# Swaps in a minibinder against a Bacteroides leucine-rich repeat protein

The target is a leucine-rich repeat domain-containing protein from Bacteroides sp. CAG:633.

Target sequence: MATRLESVSLPPALRSVEDGAFREIATLCTVTLPDGIQQIGSYAFYRCTRLVTVKSHGTATTYDGIIHEAAFSDCTALQHIALPQSLASLKGWTFSGCEQLKEITLPAHVKEIGDYALRTGFALVTLRFEGKEPPTLSNNALPFLGQLSALIVPQGRTEAYRTRWEAYPSYHNKIKEEG

Starting binder: PPHPVIDAGDYRYFFADREANGRPYLLVDVEDKRTDEAYRFRVPADGRDPRSFVPQLKAKAEAQ

Predicted starting complex, target first:
Amino acid sequence: MATRLESVSLPPALRSVEDGAFREIATLCTVTLPDGIQQIGSYAFYRCTRLVTVKSHGTATTYDGIIHEAAFSDCTALQHIALPQSLASLKGWTFSGCEQLKEITLPAHVKEIGDYALRTGFALVTLRFEGKEPPTLSNNALPFLGQLSALIVPQGRTEAYRTRWEAYPSYHNKIKEEG
Amino acid sequence: PPHPVIDAGDYRYFFADREANGRPYLLVDVEDKRTDEAYRFRVPADGRDPRSFVPQLKAKAEAQ
């Protein structure tokens, strides 16, 4: 029998999704994050294999939001994710195994990207950075090179990104400016 | 956590648990450190240590 798929809006007052809170929930297809979300815990949506869409409308940048280790790891159906503007840190493995994710936009406040955080799979074509300051990268933070068509950065910021990421020269010719 | 990354020689090996028709398998991305290209293979999820597949996977990646 087909399992009923669910759309969930998290409570507006929620500031943290606890570690593992939706781990392996196979019926979850859409999640809306509350505007004031501050943390998404380790493995919070790990192996939510029917999760297609994560929505966010939060615009605050007065605090440093964190998405913790492997929070969306193996969300193999994930196609659309809107990250909150407060996001400062993506911890390790955050989007590993997101096999259907063709593009992702990192909001301007993002300061660091952890080990393997964007090793989504072979579908990722476009990686967009909204920040004028390039984030720091842990080892192997960027997606696999071969499928990636563009690393989009703000107008005028190509050299800043190449300089910060001098350890990743094979990615430099993928850098393109918004615009 | 995901399977440990195996970093050996010119390649890195990334293993992920997957399932097709109710049967588990390991999806493997083999990244060539010299080129940053990666190749995708499947190996059995039958209880063997994933490290045991490295010689076979290396040979497959080199054949690309």

Every structure and binding effect here is a computer prediction, not a measurement.

## 1. F14W

As long as F14W is included, the binder is predicted to underperform the starting design, which remains the running best. Binder F14, on strand 2, rests against target Y116 and F144. The mutant has no reliable placement on the target, perhaps because the larger indole does not fit.

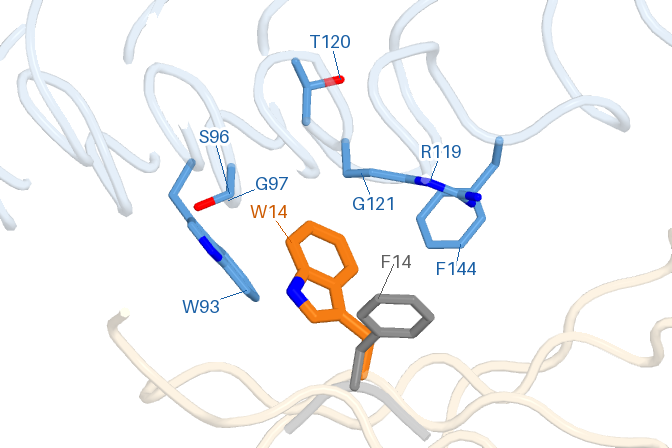
F14W, with the old side chain gray, the new one orange and target residues, including W93, R119 and F144, blue. Here and below, any dashes link polar atoms that lie close in one sampled model; some don't hold up in repeat predictions, and the text doesn't count them.

## 2. R40E

The binder receives R40E, and the predicted outcome is a decline in binding. R40, on strand 4, forms a salt bridge with target E99 and leans on F122. Glutamate would put one acid beside another, which may explain why no convincing complex emerges.

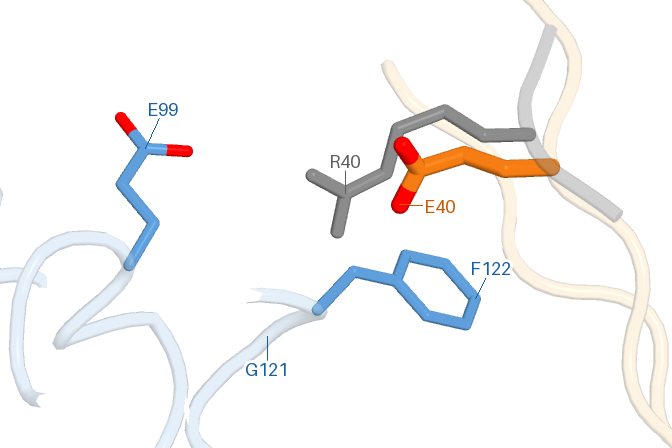
R40E with target E99, G121 and F122.

## 3. P2V

Bearing P2V, the binder is expected to bind with about the same strength. P2, in the N-terminal loop, has no persistent partner, while valine reaches target W93. This nonpolar contact brings no evident benefit, and proline stays.

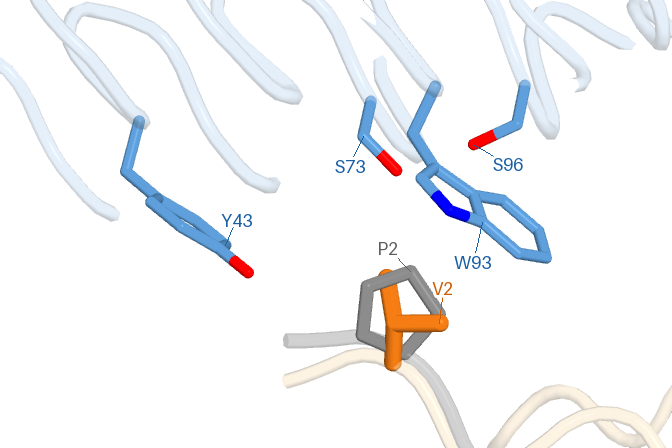
P2V with target Y43, S73, W93 and S96.

## 4. E31I

With E31I introduced, predicted affinity falls sharply. E31, on strand 3, pairs with target R119 and lies against F144. The mutant has no dependable binding mode. Short, branched isoleucine presumably gives up the salt bridge without reaching anything to replace it.

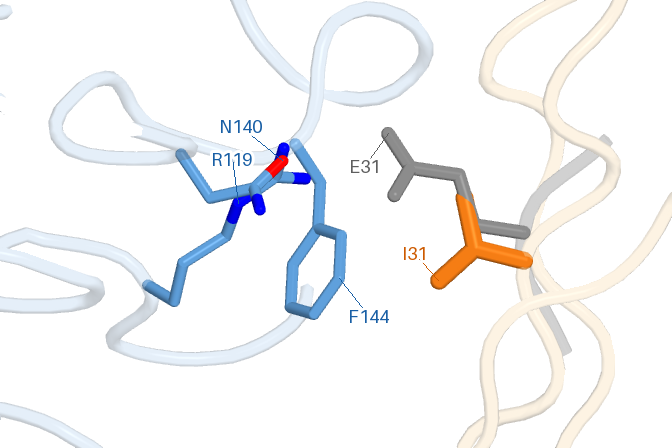
E31I with target R119, N140 and F144.

## 5. E37K

The E37K mutant is assessed here, and its computed binding is on par with the running best. This strand 4 position only grazes the target, at G146 before and F144 after, which may be why it tolerates charge reversal. Elsewhere, binder F14 trades target F144 for R119, binder D29 leaves F144, and binder R12 loses its hydrogen bond to target N140. The swap is not kept.

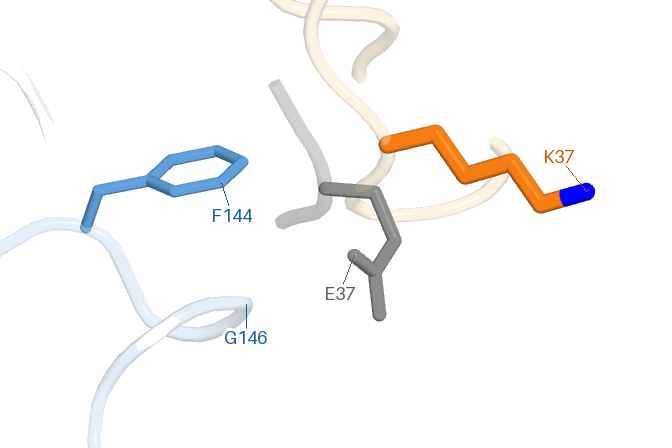
E37K with target F144 and G146.

## 6. A38Q

As long as it carries A38Q, the binder is expected to trail the running best. A38, on strand 4, sits against target F122 and F144. Glutamine keeps these partners and adds a hydrogen bond to the target's G146 backbone. However, binder D29 and E31 lose F144, and binder R40 loses F122, suggesting that the longer side chain pushes its neighbours off the surface.

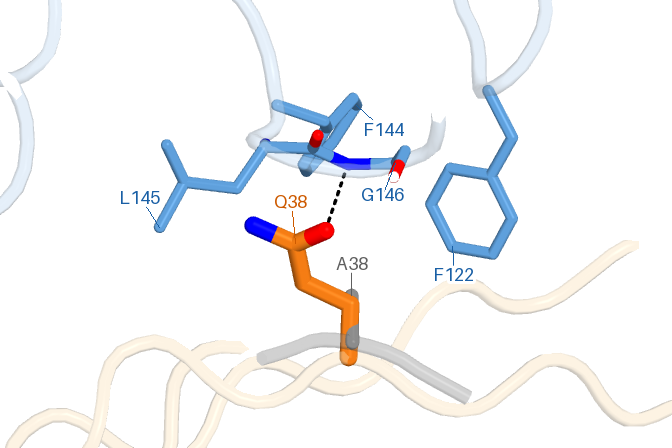
A38Q with target F122, F144, L145 and G146.

## 7. R12A

The swap R12A is made, and modelled binding declines. R12, on strand 2, hydrogen-bonds to target N140 but lies near the similarly charged R119. Alanine removes the repulsion, yet the mutant cannot be placed with confidence. The position seems to need a side chain long enough to engage the target.

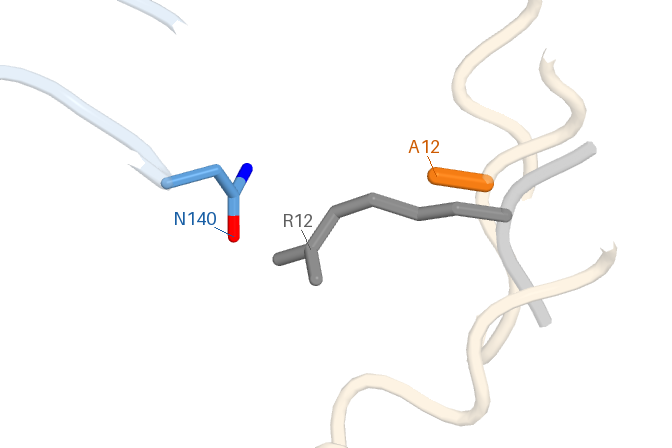
R12A with target N140.

## 8. R40Y

Bearing R40Y, the binder is predicted to bind far less strongly. Tyrosine could in principle lie against target F122 as arginine does, but it offers E99 no positive charge, and no credible complex results. Taken with R40E, this suggests a preference for a flexible, positive side chain.

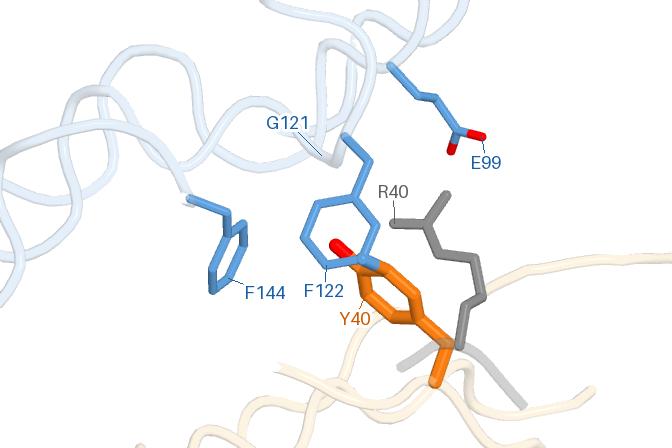
R40Y with target E99, G121, F122 and F144.

## 9. R18H

With R18H introduced, computed affinity drops steeply. R18, on strand 2, forms salt bridges with target D74 and E99 and rests on T76. Histidine is shorter and mostly neutral, so it probably cannot span this acidic patch, and the mutant's position on the target becomes uncertain.

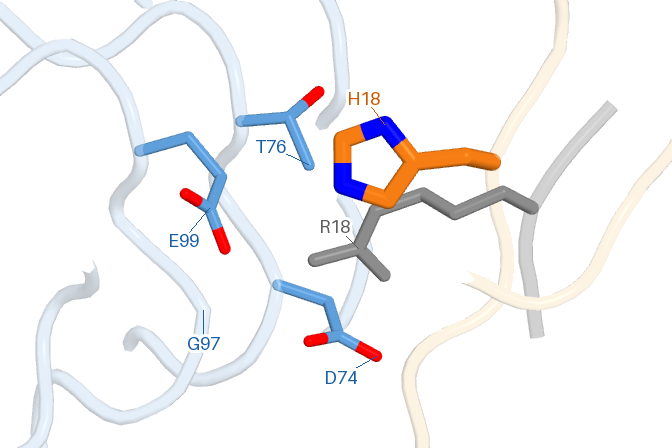
R18H with target D74, T76, G97 and E99.

## 10. R12H

Here the mutant is R12H, and its predicted binding is far stronger than that of the running best. Where arginine bonds to target N140 and crowds R119 with like charge, histidine lies against target Y116 and hydrogen-bonds to it. Binder P2 also settles onto target Y43, A70 and S73. Unlike alanine, histidine appears to relieve the repulsion while still making useful contact. This mutant becomes the running best.

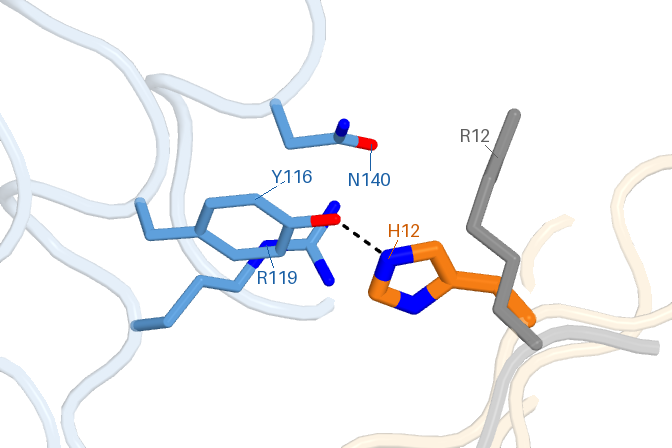
R12H with target Y116, R119 and N140.

## 11. E31Y

As long as E31Y is included, the R12H binder is predicted to fall far short of the running best. Tyrosine cannot reproduce the salt bridge from E31 to target R119. Although its ring might suit the neighbouring target F144, no trustworthy bound arrangement appears in this background, and the swap is dropped.

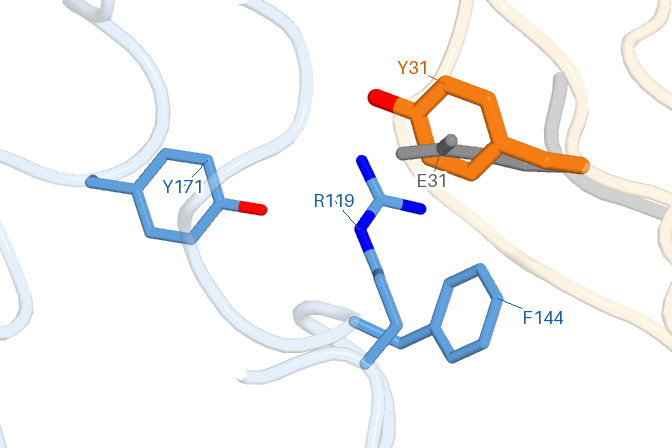
E31Y with target R119, F144 and Y171.

## 12. D17E

The binder takes D17E, and the computed outcome is an improvement in binding. D17, on strand 2, only brushes target R47, whereas glutamate forms a salt bridge with it. The charge is the same, so the gain likely comes from the reach of an extra methylene group. The running best now carries R12H and D17E.

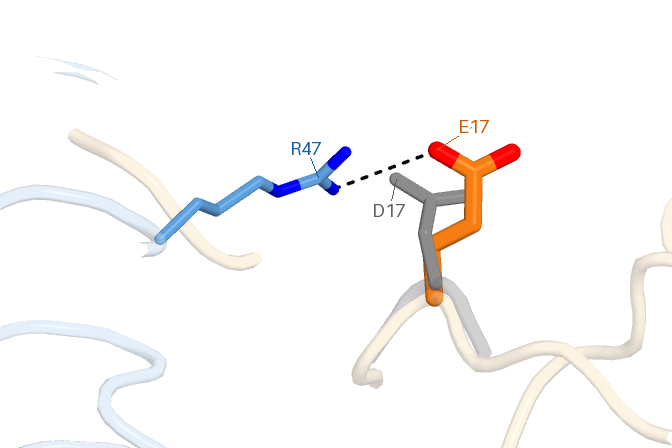
D17E with target R47.

## 13. D36W

Bearing D36W, the binder has roughly unchanged predicted affinity. On strand 4, tryptophan keeps the aspartate's contact with target L145 and S170 but not its hydrogen bond to S170. Binder F14 also loses target R119, and binder A38 loses target F144. The larger nonpolar surface may offset these losses, but the swap is not carried forward.

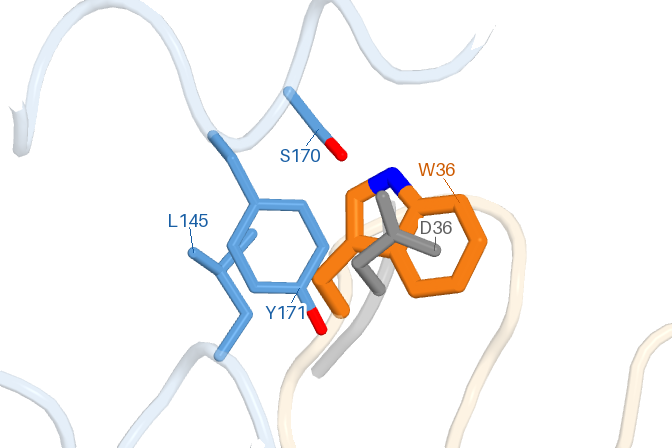
D36W with target L145, S170 and Y171.

## 14. R18V

With R18V introduced, modelled affinity falls a long way. In the running best, R18 bridges target D74 and E99 and hydrogen-bonds to the G97 backbone. Valine makes no lasting contact. Like histidine, it seems to lack the length and charge this patch calls for.

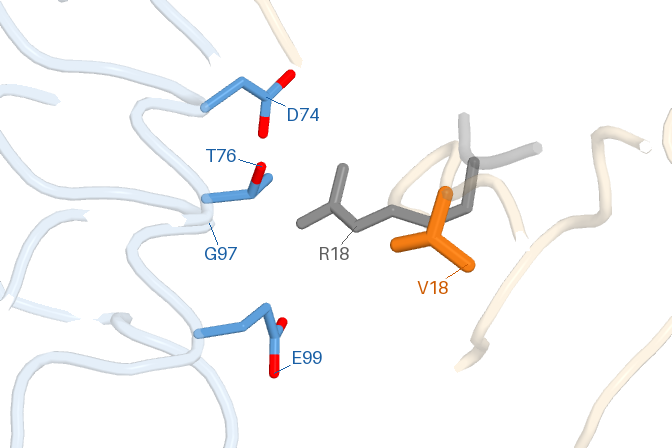
R18V with target D74, T76, G97 and E99.

## 15. E31Y

E31Y is now assessed alongside R12H and D17E, and its predicted binding is stronger than that of the running best. Tyrosine gives up the salt bridge to target R119, keeps F144, and extends to G146 and Q147, hydrogen-bonding to the G146 backbone. Binder H12 gains target F144 as binder D29 loses it, and binder F14 shifts from target Y116 and R119 to S96 and G121.

The same swap fares far worse in mutant 11, which differs only in lacking D17E. The salt bridge to target R47 may hold the binder while the interface rearranges, though the contacts do not establish this. E31Y joins the running best.

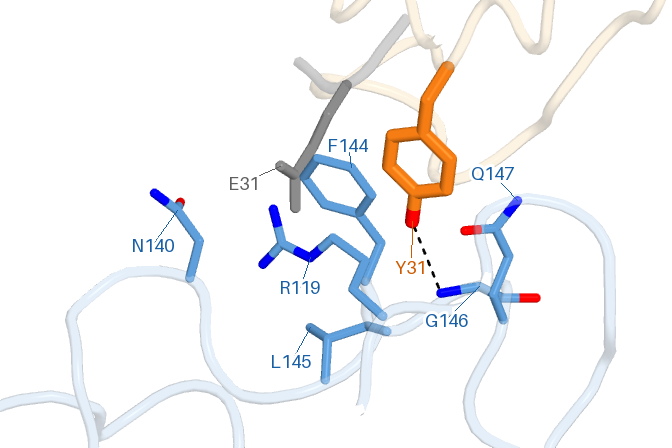
E31Y with target R119, F144, G146 and Q147.

## 16. L27F

As long as L27F is present, the binder is expected to underperform the running best. L27, on strand 3, nestles against target F122, but phenylalanine finds no stable partner. Binder F14 and A16 also lose F122, and F14 leaves target G121. Binder Y31 and A38 pick up F122 and binder R40 pairs with target E99, evidently without making up the difference. The bulkier ring probably disturbs the fit around F122.

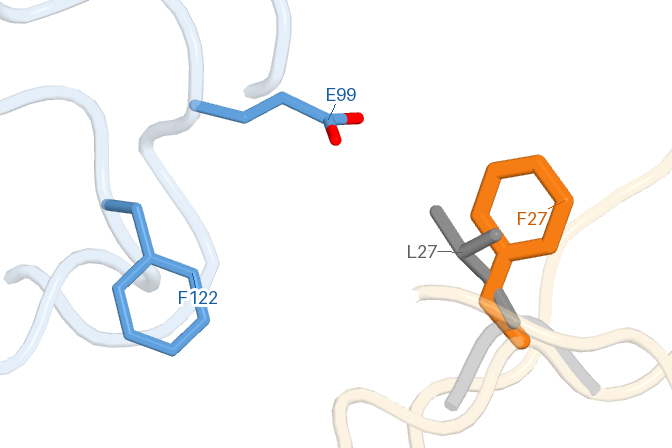
L27F with target E99 and F122.

## 17. R18Y

The swap R18Y is made, and the predicted outcome is a large decline in binding. Arginine's hold on target D74, T76, G97 and E99 disappears, and tyrosine forms nothing durable in its place. Binder F14 also loses target S96, G121 and F122. Binder A38 gains F122 and binder R40 pairs with E99, but these apparently cannot replace a positive charge at position 18.

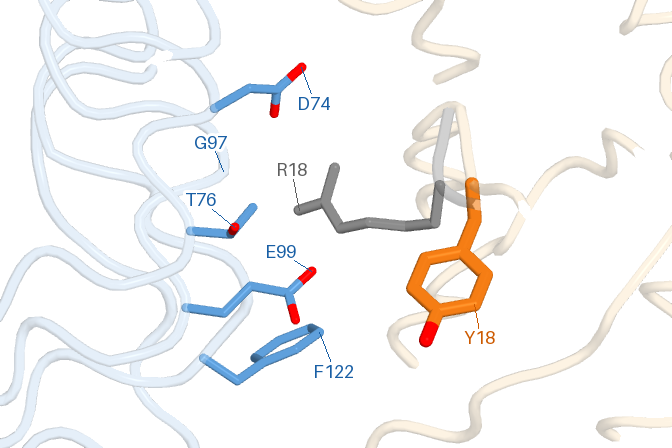
R18Y with target D74, T76, G97, E99 and F122.

## The final design and what the target favors

The overall best is mutant 15, carrying R12H, D17E and E31Y. It is predicted to bind far better than the start, and its interface is modelled with confidence.

Final binder: PPHPVIDAGDYHYFFAEREANGRPYLLVDVYDKRTDEAYRFRVPADGRDPRSFVPQLKAKAEAQ

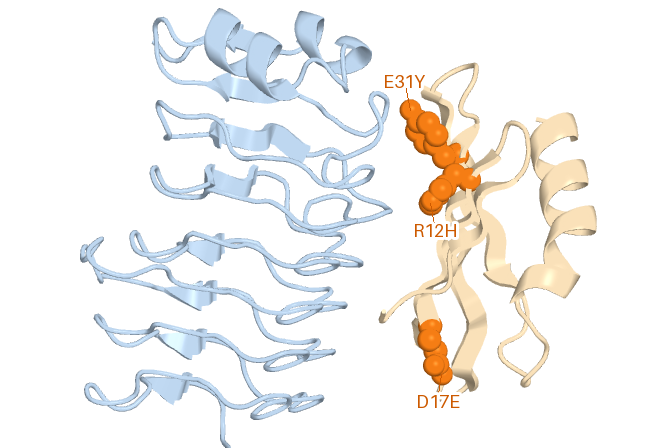
The whole final complex, with the target pale blue, the binder pale orange and the side chains changed by R12H, D17E and E31Y as orange spheres.

The predictions favor charged side chains long enough to reach their partners on the target's loops. Arginine at binder position 18, facing target D74 and E99, is the clearest case, since histidine, valine and tyrosine all do far worse. Glutamate at 17 reaches target R47. Arginine is also preferred at 40, although in the final design it engages the target's F122 and its backbone rather than E99.

The target's aromatic residues favor closely fitted partners. Histidine at binder position 12 meets target Y116 and F144 without arginine's charge beside R119. Binder F14, A16, L27 and D29 gather around target F122, while the binder's N-terminal residues cover target W93. Tyrosine at binder position 31 reaches target F144, G146 and Q147, but is favored over glutamate only in the background containing E17.

The predictions argue against extra bulk at binder positions 14, 27 and 38, trimming position 12 to alanine, and replacing R18 or R40. The swaps tried at 2, 36 and 37 make little difference. They also caution against giving up the salt bridge from binder E31 to target R119 before the rest of the interface is well anchored.